Designing a minibinder for phosphocarrier protein HPr

The target is phosphocarrier protein HPr from Vibrio breoganii.

Target sequence: MKKFQDVVIGDANGLHTRPAAKLAKKASEFKSDITLFYRDGSANAKNLKDIVDLRVQGNATVALSAEGPDSEQALTDLRDLLKEA

Starting binder: SAAEDDEDAETLKFAARQLIQMLQRLLEDEDISPDRLRETFRVLERIMRDVEEREERLERRLRRHGRPPLDDEAERYFRIQRRLARRVRRRIQ

Here is the predicted structure of the unmutated complex.
């Protein structure tokens, strides 16, 4: 079942290479399909280039969706990761 | 801290593996248009520069604190990444 959560990015510089790599690495630990949404775009949250291409600004609001057997834990962990400054 | 250095090293290795996969797919894509190839590679190059800068900073931090350098696996990933990037750059030119 697909679930959605909004989260405000804690990083003042947005999802540049380092925070994007941390997100992709953590997302890759889950079996669920995970999608990150920002403005008009979306990214596979397990893919570093796709995240960087979104050009998420610091302190912006993004949405996460997850579908799969561990979707609830994935959303919880990834939301917490994104909120970290 | 040693834990933060380990996390940083694993993140850099993950990033390098992703870059390798993306570069390999570019080299294998016989149908990609020249414009799309150049556009995709520009983004990958920016990410590669960021990874290289962070790798350099991590190596300096490890030396400063008397810790071992990045392991052989990380060095291998970075070497492969650079080799593949050179091949893509040649195809663009």
């Amino acid at each position: 079942m697909k679930k959605f959560q909004d989260v405000v990015i804690g990083d003042a510089n947005g999802l540049h290479t380092r925070p994007a790599a941390k997100l992709a690495k953590k997302a890759s630990e889950f079996k669920s399909d995970i999608t990150l949404f920002y403005r008009d775009g979306s990214a596979n949250a397990k893919n570093l280039k796709d995240i960087v291409d979104l050009r998420v600004q610091g302190n912006a609001t993004v949405a996460l969706s997850a579908e799969g057997p561990d979707s609830e834990q994935a959303l919880t962990d990834l939301r917490d990761l994104l909120k970290e400054a | 801290s040693a834990a933060e250095d380990d996390e940083d090293a694993e993140t850099l290795k993950f990033a390098a593996r992703q870059l390798i996969q993306m570069l390999q797919r570019l080299l294998e894509d016989e149908d990609i248009s020249p414009d799309r190839l150049r556009e995709t590679f520009r983004v990958l190059e920016r990410i590669m520069r960021d990874v290289e800068e962070r790798e350099e900073r991590l190596e300096r931090r490890l030396r400063r604190h008397g810790r071992p350098p990045l392991d052989d696996e990380a060095e291998r990933y970075f070497r492969i990444q650079r080799r593949l990037a050179r091949r893509v750059r040649r195809r663009i030119q």

All structures and binding effects described here were inferred by computation, not observed in experiments.

Candidate 1. Thr11Leu and Asp50Gln were made together in the starting binder, the initial reference, and computed binding went down. Leu11, in the binder's first helix, kept threonine's packing against target Ala21 and Lys22 and also reached Arg18. Gln50, in the second helix, still hydrogen-bonded to target Thr17. These contacts did not explain the decline, and neither mutation could be blamed individually.

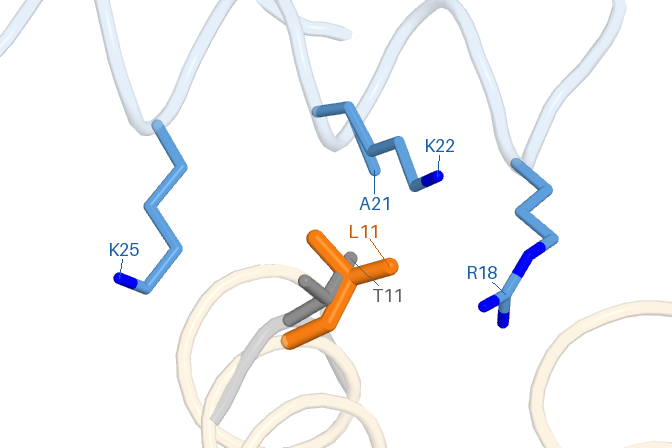
Thr11Leu is shown with the old side chain in gray, the new one in orange, and target Arg18, Ala21, Lys22 and Lys25 in blue. Each close-up shows one of several predicted models, with close polar atoms joined by dashes; the text counts only contacts that most of the models share.

Candidate 2. Asp50Asn, on its own, had a negative predicted effect. Asparagine resembles aspartate in shape but lacks its charge. Both packed against target Thr17 and hydrogen-bonded to it, so the contacts left the loss unexplained.

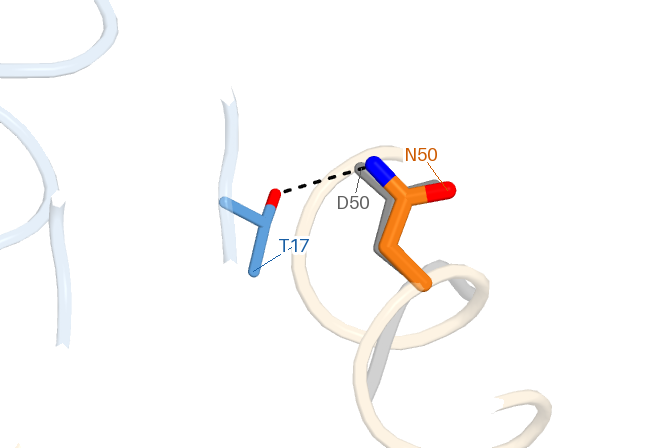
Asp50Asn is shown beside target Thr17.

Candidate 3. With Ala15Ile, computed binding went down sharply. The original alanine in the first helix only grazed target Ala21 and Leu48. Isoleucine packed against both, but binder Thr11 lost its contacts with target Ala21 and Lys22. The larger side chain probably wedged the helix away from the surface, gaining contact locally at the expense of a neighbor.

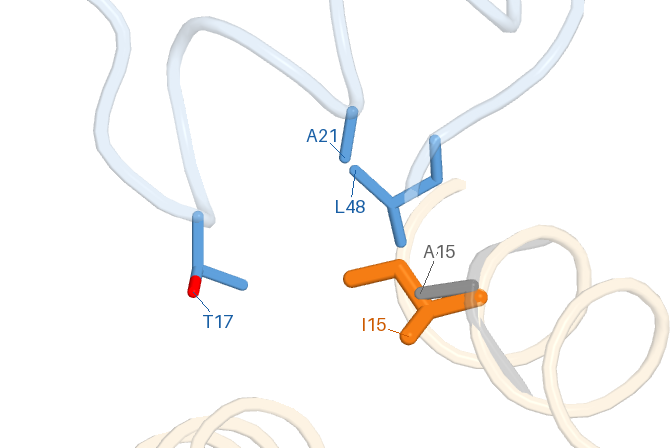
Ala15Ile is shown with target Thr17, Ala21 and Leu48.

Candidate 4. The predicted effect of Ala15Leu was strongly negative, and the binder could no longer be placed reliably on the target. Leucine is as large as isoleucine but branches farther from the backbone. That both fared badly suggested a shortage of room near target Ala21 and Leu48.

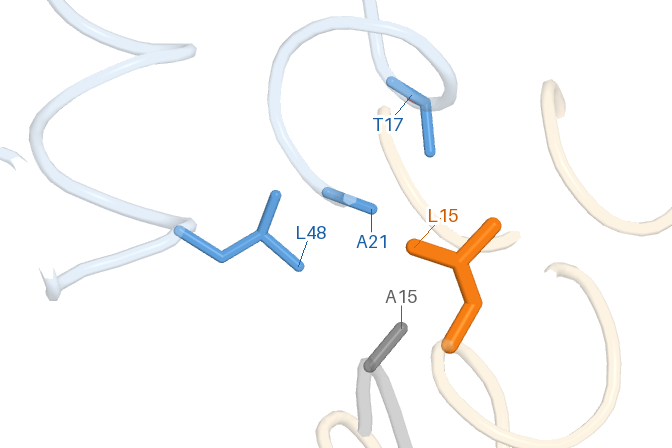
Ala15Leu is shown with target Thr17, Ala21 and Leu48.

Candidate 5. Val43Ile and Arg46Met, both in the second helix, sent computed binding up. Ile43 retained valine's packing on target Lys49 and extended to Asp53. Arg46 had stood near the likewise positive target Arg55, whereas neutral Met46 just brushed Val52. Fuller packing, relief of charge repulsion or both could have accounted for the gain. This candidate became the reference, and both mutations were carried forward.

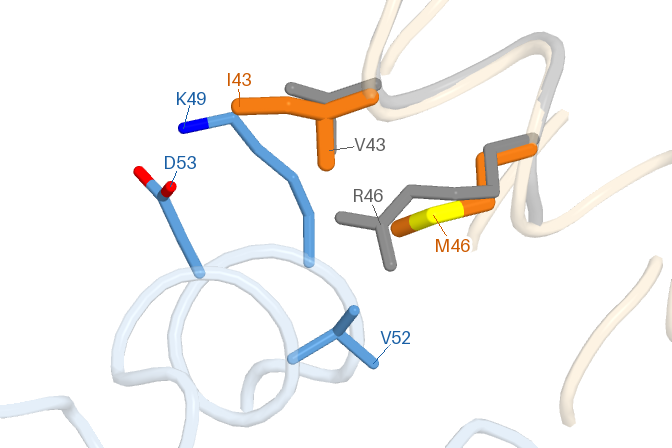
Val43Ile and Arg46Met are shown with target Lys49, Val52 and Asp53.

Candidate 6. For Arg42Met with Asp50Phe, the predicted effect was negative. Met42 removed another positive charge near target Arg55 but formed no lasting contact. Phe50 packed on target Thr17 and Arg18, though its ring could not keep the hydrogen bond to Thr17. Elsewhere, binder Ile47 gained contact with Thr17, while binder Thr11 lost target Lys22. The bulky ring may have shifted the fit, but its effect could not be separated from that of Met42.

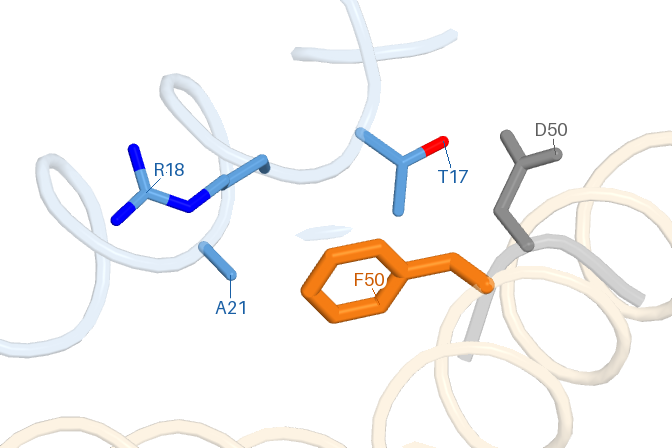
Asp50Phe is shown with target Thr17, Arg18 and Ala21.

Candidate 7. Computed binding went down steeply when Asp8Ile was combined with Phe14Ile, and no dependable pose emerged. In the reference's first helix, Asp8 formed a salt bridge with target Arg18, and Phe14 lay against target Ala24, Lys25 and Ser28. Isoleucine offers neither a negative charge nor a broad, flat face, so either loss might have been responsible.

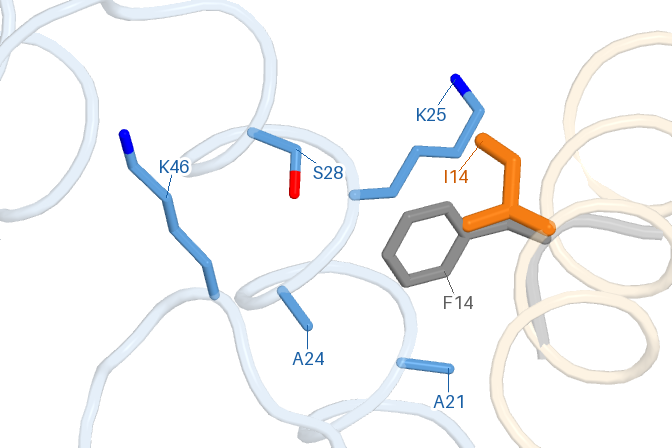
Phe14Ile is shown with target Ala21, Ala24, Lys25, Ser28 and Lys46, with the variant laid onto the earlier design's pose.

Candidate 8. Phe14Ile with Ala15Gln had a large negative predicted effect. The binder's placement again became uncertain, this time with Asp8 intact. The pair removed the ring that covered target Ala24, Lys25 and Ser28 and put a long polar side chain where alanine had faced Ala21 and Leu48. Since enlarging position 15 had already been costly, the result did not isolate the role of Phe14.

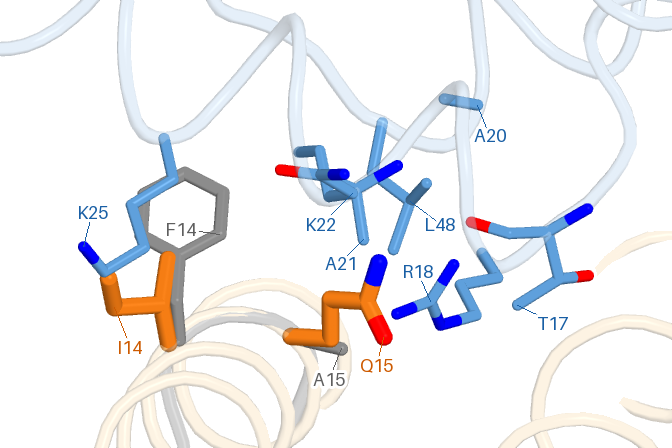
Phe14Ile and Ala15Gln, laid onto the earlier design's pose, are shown with target Thr17, Arg18, Ala20, Ala21, Lys22, Lys25 and Leu48.

Candidate 9. Thr11Ser and Val51Arg together drove computed binding far down, leaving no trustworthy model of the complex. Serine lacks the methyl group that probably helped Thr11 pack on target Ala21 and Lys22. Val51, in the second helix, had lightly touched target Thr17, and arginine there may have brought excess bulk or a positive charge too near target Arg18. Either mutation could have caused the drop.

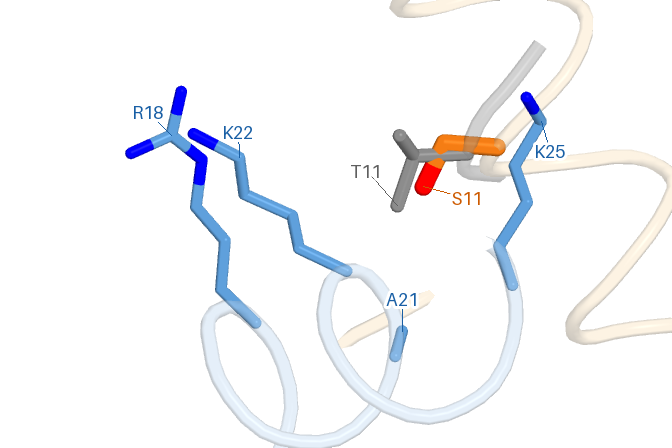
Thr11Ser is shown with target Arg18, Ala21, Lys22 and Lys25.

Candidate 10. The predicted effect of Glu10Lys plus Phe14Leu was heavily negative, and the binding pose was unresolved. Binder Glu10 had sat at the edge of target Lys25, so reversing its charge may have introduced repulsion. Leucine kept position 14 hydrophobic but gave up the ring that lay on target Ala24, Lys25 and Ser28. Each aliphatic replacement of Phe14 had fared badly, though always alongside another mutation.

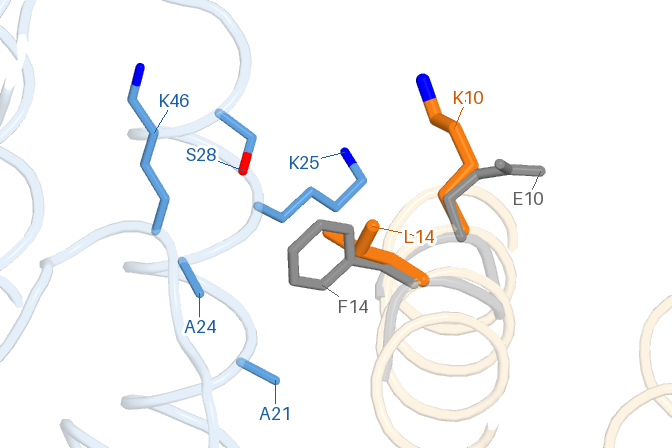
Phe14Leu and Glu10Lys, laid onto the earlier design's pose, are shown with target Ala21, Ala24, Lys25, Ser28 and Lys46.

Candidate 11. Arg54Met had a positive predicted effect. In the second helix, Arg54 had packed against target Arg18, bringing like charges together. Methionine, also long and flexible, preserved the packing without the charge, so the gain most likely came from removing repulsion. This candidate became the reference, adding Met54 to Ile43 and Met46.

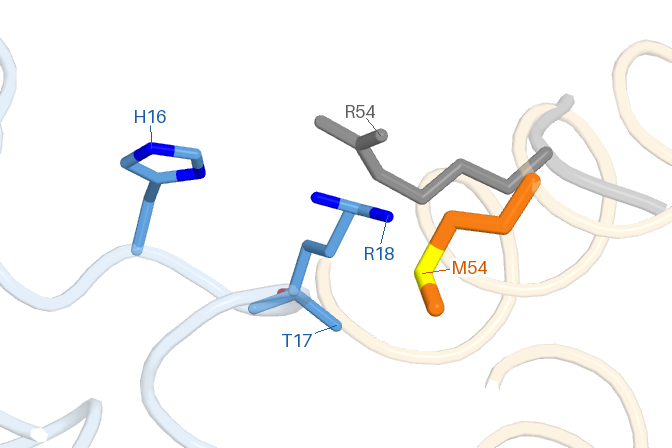
Arg54Met is shown with target His16, Thr17 and Arg18.

Candidate 12. Ile43Leu left computed binding about level. Ile43 packed on target Lys49 in this reference, and leucine touched both Lys49 and Asp53. Either isomer apparently suited the hydrocarbon stretch of the lysine side chain, and the extra contact brought no clear benefit. Ile43 was retained.

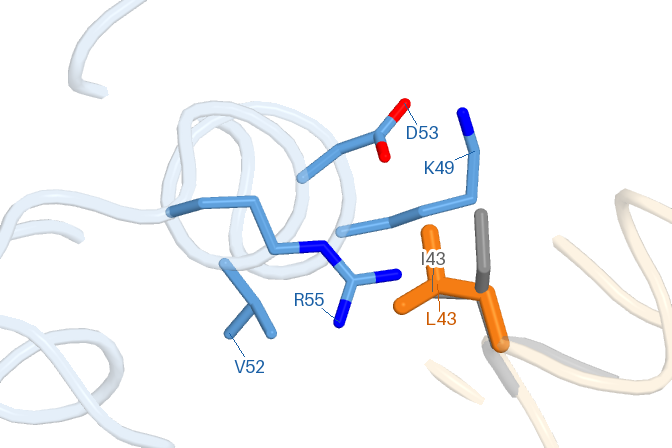
Ile43Leu is shown with target Lys49, Val52, Asp53 and Arg55.

Candidate 13. Computed binding went down with Asp8Glu and Phe14Tyr. Glu8 kept the salt bridge to target Arg18 and added packing there. Tyr14 maintained the ring's contacts and hydrogen-bonded to target Ser28 and the backbone of Ala24. Binder Ile43 picked up target Asp53, but binder Gln18 stopped packing on target Leu48. The longer side chains may have nudged the first helix out of its preferred position, although neither was tested alone. New hydrogen bonds did not guarantee a better prediction.

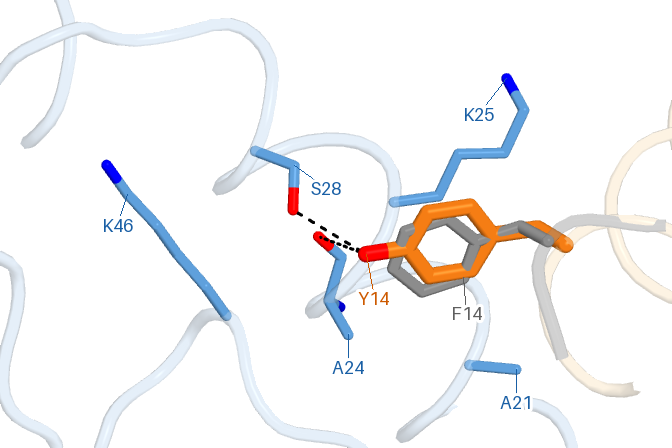
Phe14Tyr is shown with target Ala21, Ala24, Lys25, Ser28 and Lys46.

Candidate 14. The predicted effect of Glu39Arg was roughly neutral. Neither side chain at this second-helix position made steady contact with the target, which probably explained why even a charge reversal mattered so little. The reference stayed as it was.

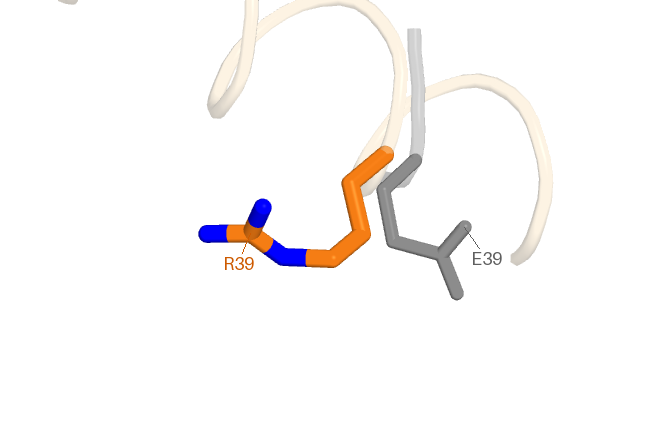
Glu39Arg is shown, with no target residue close enough to be drawn.

Candidate 15. After Phe78Leu, computed binding was essentially unchanged. This position lay in the third helix, where neither residue engaged the target. Binder Gln18 lost its packing on target Leu48 without an evident penalty, suggesting that this contact alone had not explained the decline in candidate 13. The mutation was not kept.

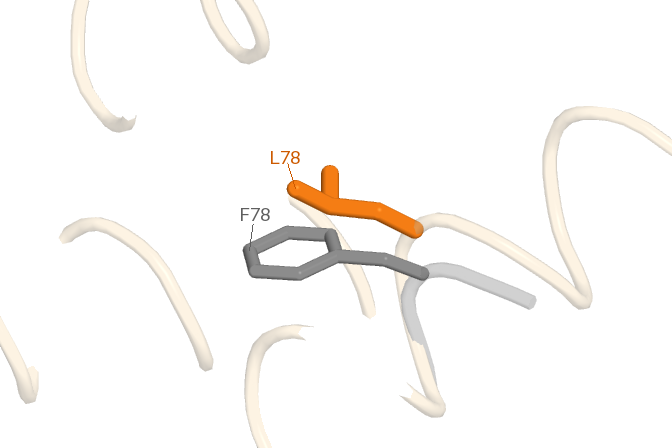
Phe78Leu is shown, with no target residue near enough to appear.

Candidate 16. Ile43Leu combined with Asp50Gly had little predicted effect. Leu43 again touched target Lys49 and Asp53. Gly50 gave up the hydrogen bond to target Thr17 and hardly met that residue, while binder Met54 now packed against it. Binder Gln18 and Thr40 lost their packing on target Leu48 and Lys49, respectively. Because Ile43Leu alone had been neutral, the charge and hydrogen bond of Asp50 appeared dispensable here, perhaps because Met54 compensated. The reference was retained.

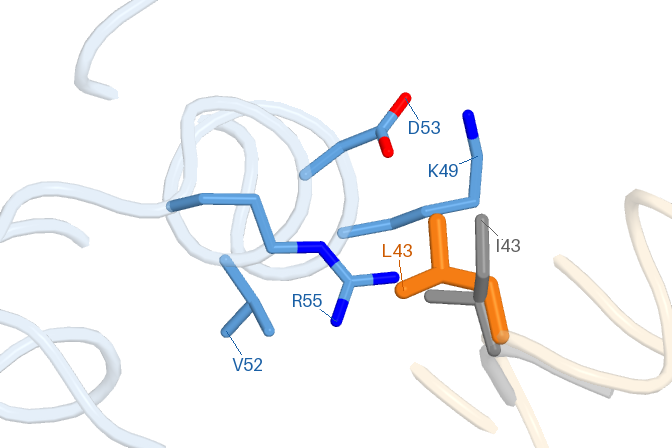
Ile43Leu is shown with target Lys49, Val52, Asp53 and Arg55.

Candidate 17. Glu56Arg produced no appreciable change in computed binding. Neither glutamate nor arginine at this second-helix position held a contact with the target, so the charge was presumably too remote to matter. The mutation was not adopted.

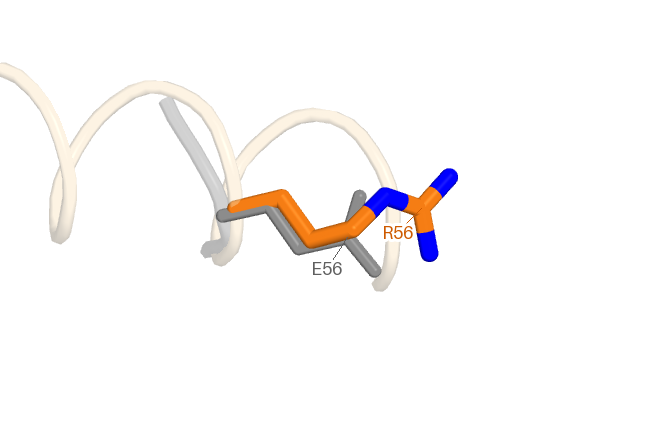
Glu56Arg is shown, with no target residue within drawing range.

The best design overall was candidate 11, carrying Val43Ile, Arg46Met and Arg54Met. Its interface was modelled with confidence, and its predicted binding was far better than that of the starting binder.

Final binder: SAAEDDEDAETLKFAARQLIQMLQRLLEDEDISPDRLRETFRILEMIMRDVEEMEERLERRLRRHGRPPLDDEAERYFRIQRRLARRVRRRIQ

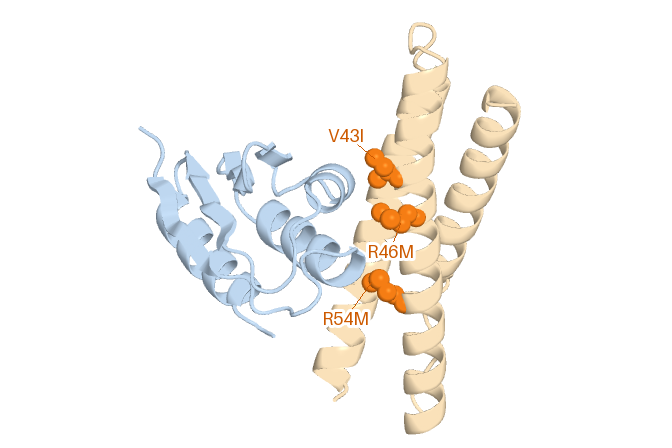
The whole final complex is shown with the target in pale blue, the binder in pale orange, and side chains that differ from the start as orange spheres.

For this target, the predictions favored a close-fitting pair of helices that complemented a positively charged surface. On the binder's first helix, acidic Glu7 and Asp8 formed salt bridges with target Lys25 and Arg18, respectively. Compact Thr11 packed on target Ala21 and Lys22, the Phe14 ring covered Ala24, Lys25 and Ser28, and position 15 did best as a small alanine. The amide of binder Gln18 hydrogen-bonded to the backbone of target Lys46 and Leu48.

Target Lys49 was surrounded by binder Met22, Thr40, Ile43, Leu44 and Ile47, a largely hydrophobic group in which Ile47 also reached target Leu48 and Val52. Leucine served about as well as isoleucine at binder position 43. Asp50 hydrogen-bonded to target Thr17 and was preferred to asparagine, although glycine was tolerated alongside Leu43 and Met54.

The predictions favored neutral methionine over arginine at binder position 54, facing target Arg18, and possibly at position 46, near target Arg55. They argued against enlarging Ala15 and, less conclusively because the mutations came in pairs, against replacing Asp8, Thr11 or Phe14, or placing positive charges at binder positions 10 and 51.